# A nanobody on a carrier domain: reading the interface residue by residue

## How the starting nanobody sits

The starting design was a nanobody, a single antibody domain, placed against a carrier domain-containing protein from Pseudomonadota. Every structure and every binding outcome below was computed; none was measured in a laboratory. Residues are numbered sequentially along each chain.

Target sequence: MKTETMLIQILESVIGVKKVTGDTRFLDIGGNSLNLVEVLKQIKAKTGVAPSPRLFFDKTRSTVAALSAEIDTLREMSSAAAPVAG

Starting nanobody sequence: QVQLQESGGGSVQPGGSLTLSCAASGYTDSIFIYGWFRQAPGKENEGVAAILTDNGVPTYADSVKGRFTISRDNAKDTVYLRMNSLKPEDTAIYYCASILDDEEGPQFKLYWGQGTQVTVSS

Backbone model:
């Protein structure tokens, strides 16, 4: 599953909205400091990583596309470093 | 690491008021979000209110809007939840939480307090 598709599914489920796209910003669809906790928990559960919570409030870096790119970057860094837990 | 300690819980009658406090200590400079969560008997943990440390913007669950107020003492590492017009369904253990945005790792870090009981009953 593409990271962007996964993030859209998380946002639609947690925030309770539809028609989220790559250009959608977290705050524009009802994202806030309260529901961000669950969004971050679900991202971490599905990918093993979580982007900085600060990005979700950034005017230019809080689009689904931008957040997905950050998740991909963090996943690549995590894949290059073997997991510590055996 | 951060330690959070709640206080101010107790028993009140319906329509009453309480103010909860949450004192943070430790590595508090990286705290980005303070939040209040609650767990009622037989229910899952739910978000009540949160506040951003950068700009003081609060957020509330629909069930508490107009009745609860989250605030922060900017000079201290203390967050408050003023609860007015309390109802029996507000009965729960209330937990303070903090989310850090620390550059030492790519992960958000979530810390919880021990909880304080609020009971609303006749």
């Amino acid at each position: 599953m593409k990271t962007e598709t996964m993030l859209i599914q998380i946002l639609e489920s947690v925030i309770g909205v539809k028609k989220v796209t790559g250009d959608t910003r977290f705050l524009d669809i009802g994202g806030n400091s309260l529901n961000l906790v669950e969004v971050l928990k679900q991202i971490k559960a599905k990918t093993g990583v979580a982007p900085s919570p600060r990005l979700f409030f950034d005017k230019t870096r809080s689009t689904v596309a931008a957040l997905s790119a950050e998740i991909d970057t963090l996943r690549e860094m995590s894949s290059a470093a073997a997991p510590v837990a055996g | 690491q951060v330690q959070l300690q709640e206080s101010g819980g107790g028993s009140v009658q319906p329509g009453g008021s309480l103010t909860l406090s949450c004192a943070a200590s430790g590595y508090t400079d990286s705290i980005f979000i303070y939040g209040w969560f609650r767990q009622a008997p037989g229910k899952e943990n739910e978000g009540v209110a949160a506040i951003l440390t950068d700009n003081g913007v609060p957020t509330y669950a629909d069930s508490v809007k107009g009745r609860f107020t989250i605030s922060r003492d900017n000079a201290k590492d203390t967050v408050y939840l003023r609860m007015n017009s309390l109802k029996p369904e507000d009965t729960a253990i209330y937990y303070c939480a903090s989310i850090l945005d620390d550059e030492e790792g790519p992960q958000f870090k979530l810390y919880w307090g021990q909880g304080t009981q609020v009971t609303v009953s006749s």

The nanobody covered a mostly apolar patch formed by the target's helices and the loop from Val49 to Ser52. In CDR1, Phe32 lay over target Pro53, Arg54 and Phe57, and Ile33 touched Ser33. In CDR2, Ala50 and Leu52 sat near Ser33, Thr59 hydrogen-bonded to it, and Asp54 formed a salt bridge with target Arg54. CDR3 supplied Ile99 against Val37 and Pro53, Asp101 at Ser52, Pro53 and Arg54, and Phe108 over Leu40, Ala50 and Pro53. Framework Phe37 rested on Val37.

## The apolar face around Ser33, Pro53 and Phe57

The first variant combined F32Y, I33Y and I99Y, placing a tyrosine at three of the contact positions just described.

It scored level with the starting design, which remained the current lead. Tyr33 gained a hydrogen bond to the backbone of target Ser33 and reached Val37, while Tyr99 extended to Leu40. Against that, Tyr32 no longer touched Phe57, and Asp101 lost its hydrogen bond to Ser52 and its contact with Pro53. These gains and losses may have offset one another.

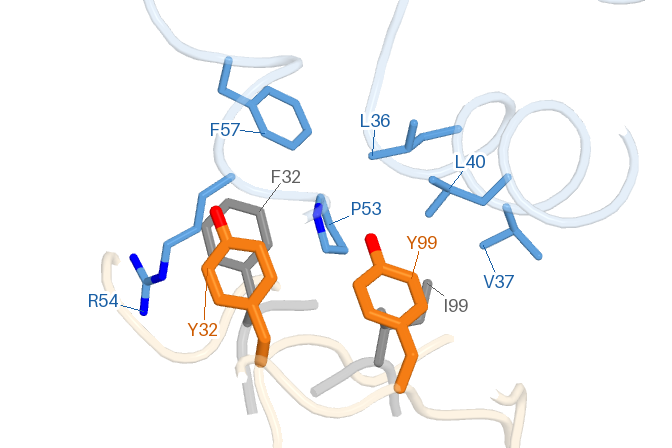
Close-up of I99Y and F32Y near target residues Val37, Leu40, Pro53, Arg54 and Phe57, with old side chains gray, new ones orange and the target's residues blue. These views use one predicted model apiece and draw its polar contacts as dashes; the text counts only contacts that most of the models share.

The next variant carried L52S and L100D. Binder Leu52 had bridged target Ser33 and Phe57; Leu100 had only grazed Pro53.

This pair was predicted to weaken binding, and the lead was kept. Ser52 retained only a slight touch on Ser33, Asp100 found no lasting partner, and Thr59 lost its hydrogen bond to Ser33. A likely reason is the loss of apolar contact with Phe57, though the two substitutions were not separated.

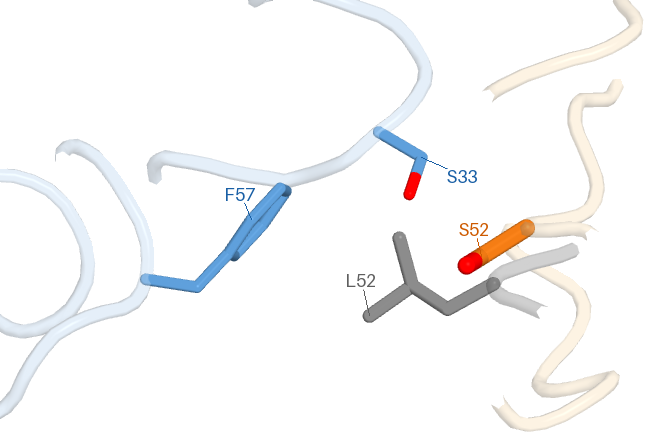
Close-up of L52S beside target residues Ser33 and Phe57.

## Target Arg54 and the Ala50 loop

The following variant joined D54E to F108A. Asp54 had paired with target Arg54, and Phe108 had covered Leu40, Ala50 and Pro53.

It scored above the starting design and became the current lead. Glu54 kept the salt bridge. Ala108 gave up Phe108's contacts with Leu40 and Pro53 but formed a backbone-to-backbone hydrogen bond with target Ala50. Neighboring Gln107 now touched Val49 and Leu74 and hydrogen-bonded to the backbone of Ala50. The smaller side chain at 108 may have let the loop come closer, although the pair leaves the credit shared.

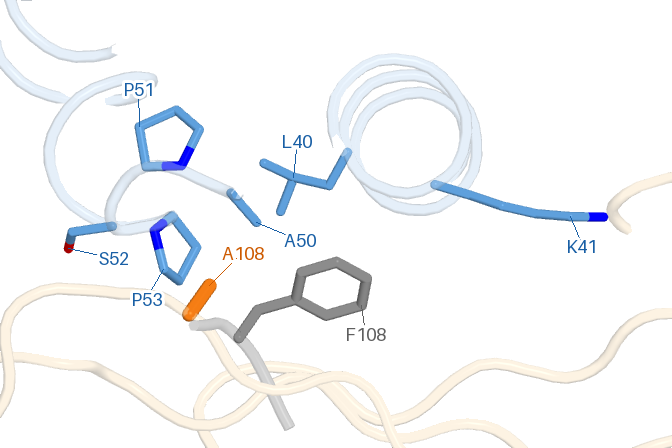
Close-up of F108A near target residues Leu40, Ala50, Ser52 and Pro53.

From that lead, a variant brought together E54Y, T59L and A108G. At stake were the salt bridge to target Arg54, Thr59's hydrogen bond to Ser33 with its packing on Asn32 and Leu34, and Ala108's contacts with Ala50.

The trio scored below the lead and was set aside. Tyr54 made no lasting contact, Leu59 kept its packing but not the hydrogen bond, and Gly108 merely brushed Lys44. The whole nanobody shifted, and Gln107 lost its hold on Val49 and Ala50. A new salt bridge between Glu104 and Lys44 did not compensate. Losing several polar links at once is a plausible cause, but no single substitution can be blamed.

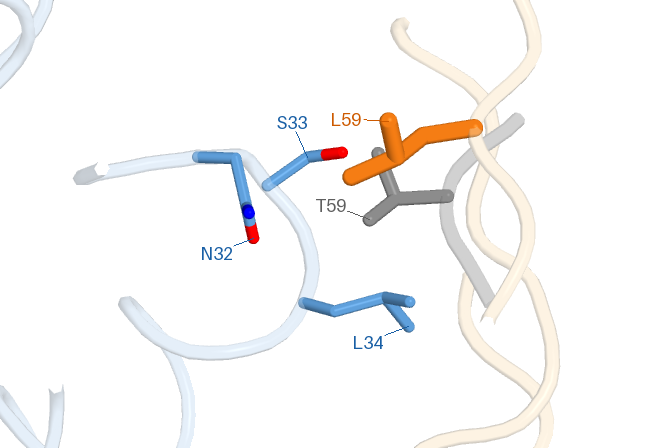
Close-up of T59L beside target residues Asn32, Ser33 and Leu34.

## CDR1 and CDR3 over Val37

I99L came next, alone. In the current lead, Ile99 touched target Val37, Leu40 and Pro53.

The variant was predicted to bind about as well as the lead, so the lead stood. Leu99 exchanged Val37 for Leu36 while keeping Leu40 and Pro53. The two side chains are equally apolar and similar in size, which fits the small effect.

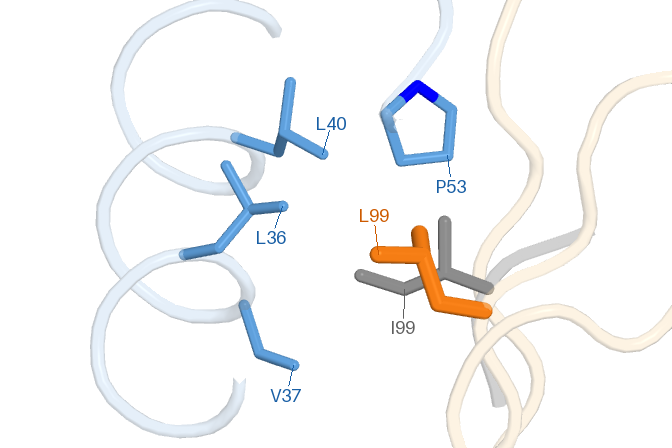
Close-up of I99L near target residues Leu36, Val37, Leu40 and Pro53.

Another variant combined I33S, E54Q and D102H. Ile33 had rested on target Ser33 and Glu54 had held Arg54, whereas Asp102 had made no lasting contact.

Again there was no clear change, and the lead was retained. Ser33 of the binder lost its contact, Gln54 only skimmed Arg54, and His102 remained unengaged. Ile99 gained Leu36 and Asp101 gained Pro53, which may have cushioned the losses.

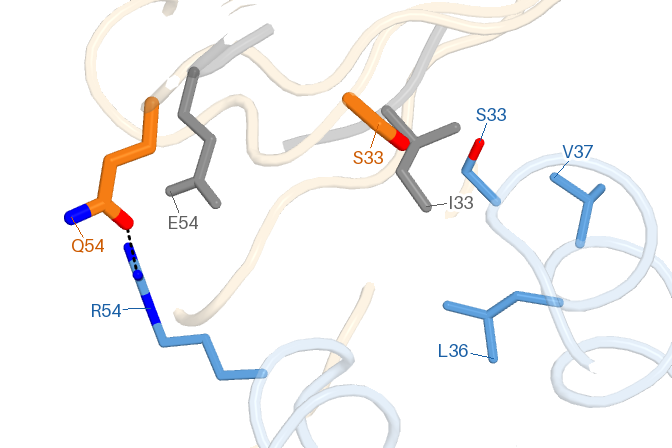
Close-up of I33S and E54Q near target residues Ser33, Leu36, Val37 and Arg54.

I33K was then made by itself, replacing the isoleucine that lay against target Ser33 with a long, positively charged side chain.

This variant scored far below the lead and was not carried forward. The model could not place Lys33 reliably, so its contacts cannot be read. The likely problem is a charge set in a largely apolar neighborhood, with no acidic partner evident.

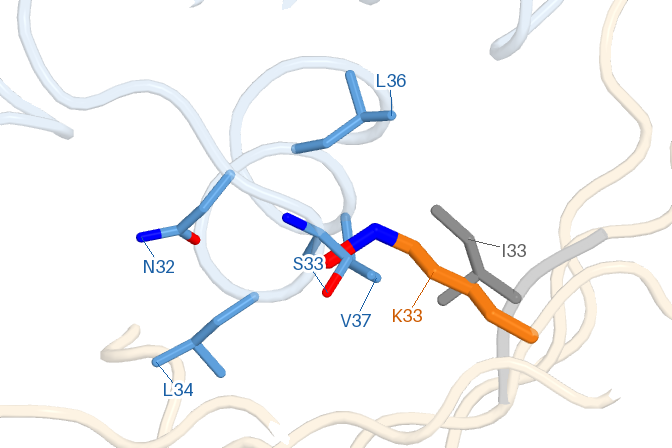
Close-up of I33K near target residues Ser33, Leu34, Leu36 and Val37.

## CDR3 against Leu40, Ala50 and Pro53

A108I was also a lone substitution. Ala108 had packed on target Ala50 and bonded to it backbone to backbone.

It was predicted to weaken binding, leaving the lead unchanged. Ile108 did reach Leu40 and Lys44 as well as Ala50, but its backbone bond was gone. Pro106 took up a backbone bond to Ala50, while Gln107 left Val49, Ala50 and Leu74 for a hydrogen bond with Lys44. The added bulk probably disturbed the arrangement around Gln107.

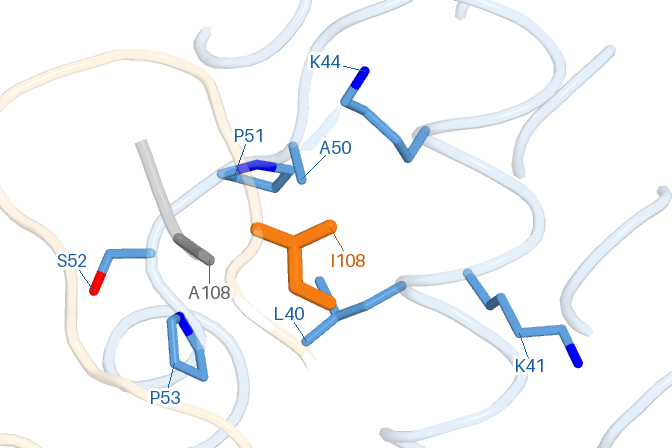
Close-up of A108I near target residues Leu40, Lys44, Ala50 and Pro53.

I99V, another single change, shortened the side chain that met target Val37, Leu40 and Pro53.

It scored above the lead and replaced it. Val99 kept Val37 and Pro53 but released Leu40, and Asp101 now packed on Pro53. A slightly smaller apolar side chain may simply fit better here.

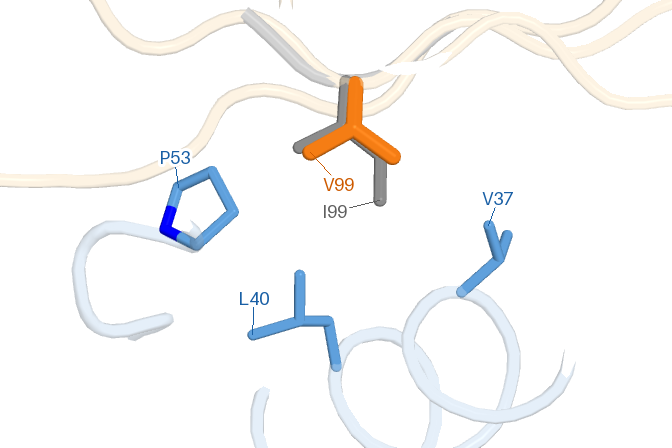
Close-up of I99V near target residues Val37, Leu40 and Pro53.

## The Ser33 edge and the base of CDR3

The next variant carried I33M, I51L and E103K. Ile33 touched target Ser33, Ile51 barely reached it, and Glu103 had no lasting contact.

The trio was predicted to weaken binding greatly, and the lead was kept. Met33 added Val37 to its contact with Ser33, yet Val99 lost Val37 and Phe37 lost Leu34. Leu51 and Lys103 made no lasting contacts. The contacts do not show which substitution did the damage.

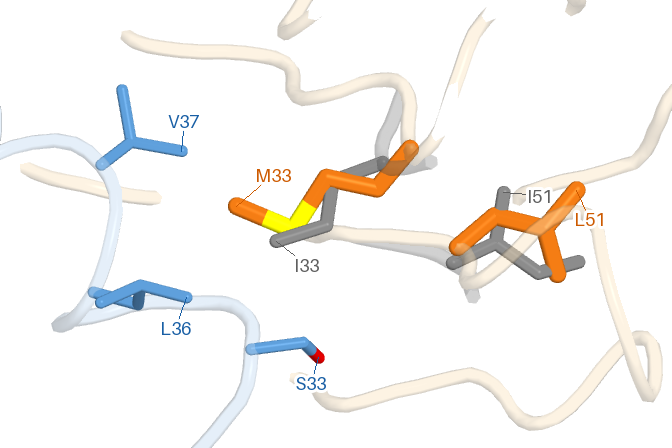
Close-up of I33M and I51L beside target residues Ser33, Leu36 and Val37.

L52D, V99F and L110W followed as a set. Leu52 had covered target Ser33 and Phe57, Val99 had met Val37 and Pro53, and Leu110 had rested on Leu40 and Lys41.

This variant fell far below the lead and was dropped. Asp52 scarcely touched Ser33, Phe99 kept only Val37, and Trp110 moved to Lys44 and Ala50. Thr59's hydrogen bond to Ser33 and Trp112's contact with Val37 also vanished. Placing a charge at 52, where the leucine had met Phe57, is one likely contributor among the three.

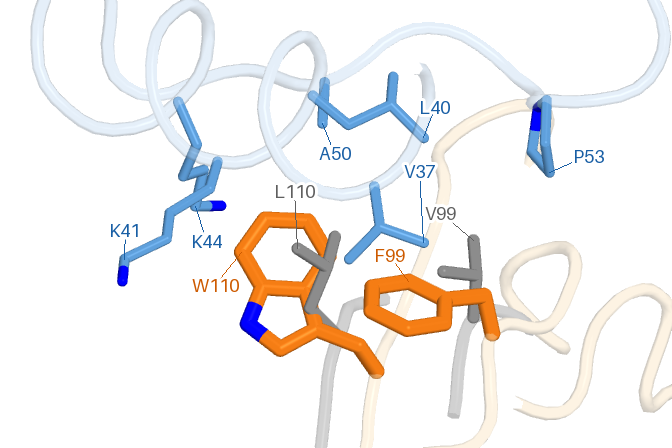
Close-up of L110W and V99F near target residues Val37, Leu40, Lys44, Ala50 and Pro53.

## The CDR3 tip and its neighbors

The next variant held F32Y, P106G and A108M. Phe32 covered target Pro53, Arg54 and Phe57, Pro106 rested on Leu74, and Ala108 both packed on and backbone-bonded to Ala50.

It scored below the lead, which stayed in place. Tyr32 kept all its neighbors and Met108 added Leu40, but Gly106 made only glancing contacts. Gln107 lost its hydrogen bond to Ala50, and framework Phe37 and Trp112 lost Leu34 and Val37, respectively. Bulk at 108 may again have unsettled Gln107, though the trio does not isolate it.

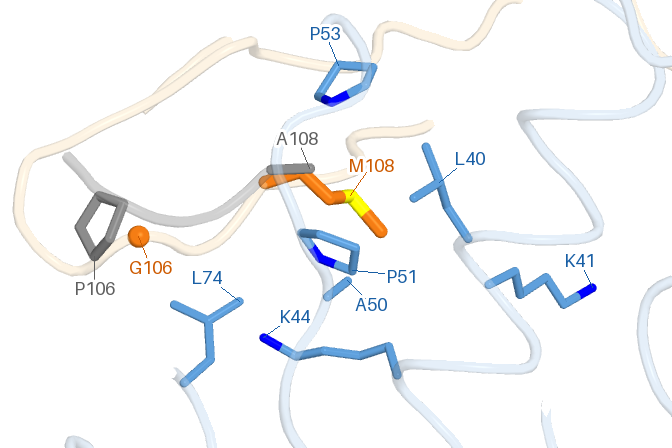
Close-up of A108M and P106G near target residues Leu40, Lys44, Ala50 and Leu74.

I33L, L52F and D101S were combined next. Alongside the contacts of Ile33 and Leu52 already described, Asp101 hydrogen-bonded to target Ser52, packed on Pro53 and Arg54, and formed a salt bridge with Arg54.

The result was far below the lead, and none of the three was kept. Leu33 and Phe52 preserved their predecessors' contacts. Ser101 kept Pro53 and a hydrogen bond to Arg54 but lost the salt bridge and the link to Ser52. Losing the negative charge at 101 is the most visible candidate, not a proven cause.

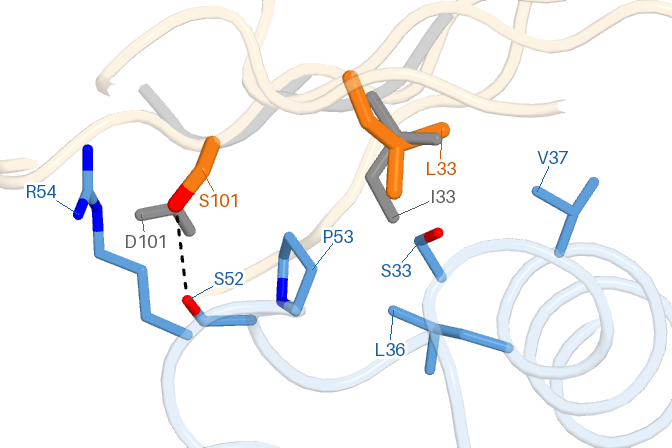
Close-up of D101S and I33L near target residues Ser33, Val37, Ser52, Pro53 and Arg54.

E104A, G105T and P106G then changed three consecutive CDR3 residues. Only Pro106 had a lasting contact, with target Leu74.

The variant scored above the lead and took its place. Gly106 formed a backbone-to-backbone hydrogen bond with Ser52, Gln107 added packing on Ala50, and Ala108 reached Leu40. Thr105 just touched Leu74, and Ala104 remained free of contacts. Glycine's flexibility may have helped the loop settle, but the credit belongs to the trio.

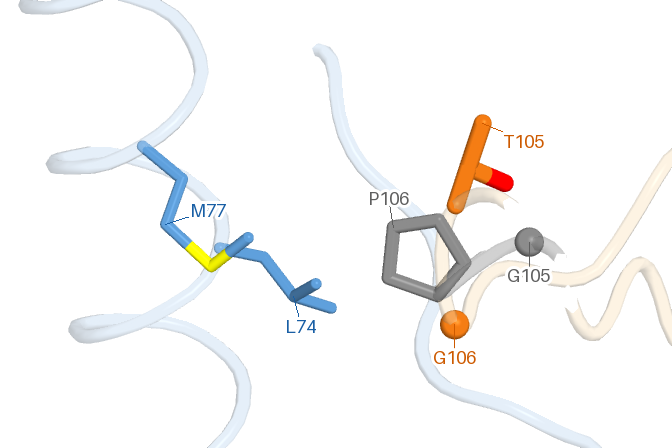
Close-up of P106G and G105T near target residues Leu74 and Met77.

## Charge and bulk across CDR2 and CDR3

The next variant joined E54D, V57A and A108M. Glu54 had its salt bridge with target Arg54, Val57 had no lasting contact, and Ala108 touched Leu40 and Ala50.

It scored far below the lead and was rejected. Asp54 lost the salt bridge, Ala57 stayed unengaged, and Met108 added Pro53. Elsewhere, Gly106 lost its bond to Ser52, Gln107 its packing on Ala50, and Trp112 its contact with Val37. Larger bulk at 108 may have contributed, but the three changes remain entangled.

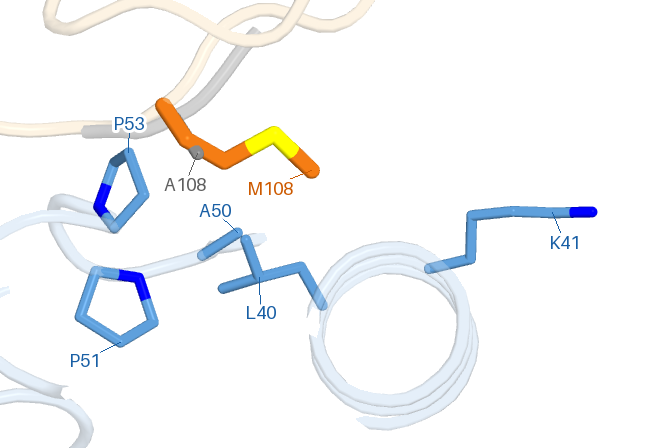
Close-up of A108M near target residues Leu40, Ala50, Pro51 and Pro53.

D101Q and A108L formed the following pair, altering the acidic contact with target Arg54 and the small residue at Ala50.

Binding was predicted to weaken greatly, and the lead stood. Gln101 kept its hydrogen bond to Ser52 but lost both Pro53 and Arg54. Leu108 touched Leu40, Ala50 and Pro53, with its backbone bonding to Lys44, while Gln107 lost its contacts with Ala50. Glutamine's lack of charge explains the missing salt bridge, though not necessarily the whole decline.

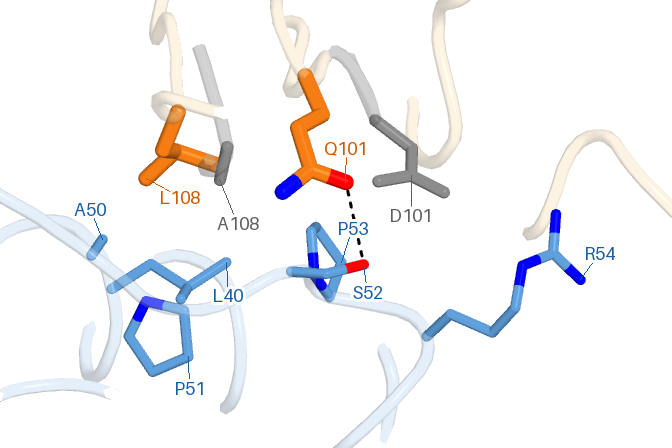
Close-up of A108L and D101Q near target residues Leu40, Ala50, Ser52, Pro53 and Arg54.

A50N, L100F and Q107L came together next. Binder Ala50 packed on target Ser33 and Leu34, Leu100 hardly met Pro53, and Gln107 touched Val49, Ala50 and Leu74 while hydrogen-bonding to the backbone of Ala50.

The variant scored below the lead, which was retained. Asn50 gained a hydrogen bond to the backbone of Ser33, but Leu107 lost its own to Ala50, and Phe100 made no lasting contact. Leucine's apolar side chain cannot replace that hydrogen bond, a plausible part of the loss.

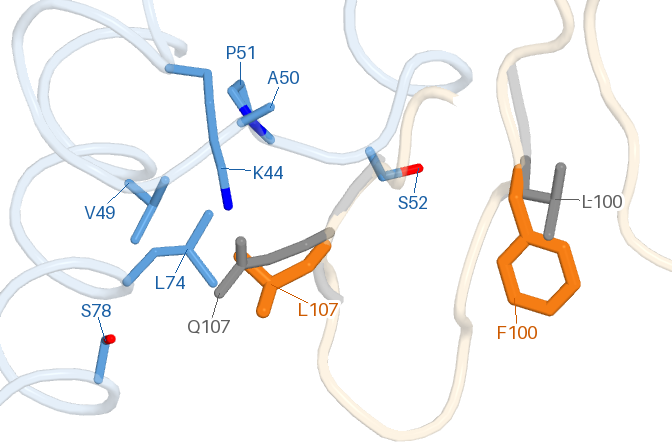
Close-up of Q107L and L100F near target residues Val49, Ala50, Ser52 and Leu74.

A50F, L52F and L100F placed phenylalanine at two CDR2 contact positions and at the lightly engaged position 100.

This variant scored far below the lead and was not adopted. Phe50 added Val37 and a backbone hydrogen bond to Ser33, and Phe52 kept Ser33 and Phe57. Even so, Phe37 lost Leu34, and both Val99 and Trp112 lost Val37. The added aromatic bulk may have pushed these neighbors away.

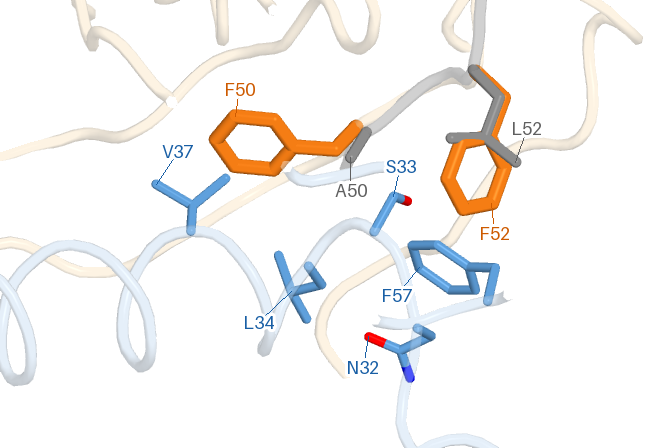
Close-up of A50F and L52F near target residues Ser33, Leu34, Val37 and Phe57.

The overall best was therefore the variant that introduced E104A, G105T and P106G on top of D54E, F108A and I99V. It was predicted to bind far more strongly than the starting design, with a confidently modelled interface.

Final nanobody sequence: QVQLQESGGGSVQPGGSLTLSCAASGYTDSIFIYGWFRQAPGKENEGVAAILTENGVPTYADSVKGRFTISRDNAKDTVYLRMNSLKPEDTAIYYCASVLDDEATGQAKLYWGQGTQVTVSS

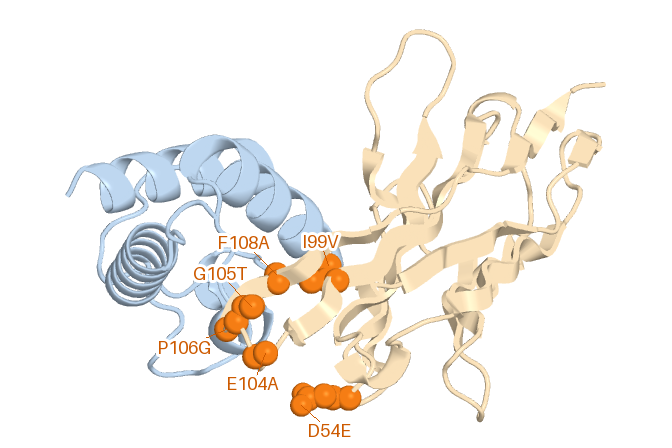
The whole final complex, with the target pale blue, the binder pale orange and the side chains that differ from the start shown as orange spheres.

## What this target wants from a binder

The predictions favor a compact apolar center with polar anchors around it. At binder position 99, valine was preferred to isoleucine in a direct comparison, and leucine merely matched isoleucine. Position 108 favors alanine: isoleucine alone weakened predicted binding, and variants with glycine, methionine or leucine also fell, though in company. Leaving room there appears to help Gln107 hold the target's Val49–Ala50 loop and Leu74.

At position 33, lysine is the clearest thing to avoid. Isoleucine is the safest choice; tyrosine and serine appeared in variants that held level, while methionine and leucine appeared in much weaker ones. Phe32 suits the Pro53–Phe57 surface, with tyrosine's effect unresolved. Leu52 and Ala50 are best left alone, since every variant changing them scored lower, always alongside other substitutions. The same caution covers Thr59 and its hydrogen bond to target Ser33.

For target Arg54, the predictions favor an acidic residue at 101, where both serine and glutamine accompanied large losses. Glutamate at 54 adds a second salt bridge, but a variant with glutamine there held level, so that charge looks less critical. At the CDR3 tip, Ala104, Thr105 and Gly106 are favored as a set; P106G also occurred in a weaker variant, so it should not be credited alone. Above all, new contacts did not guarantee a better score: larger side chains often gained neighbors while others nearby let go.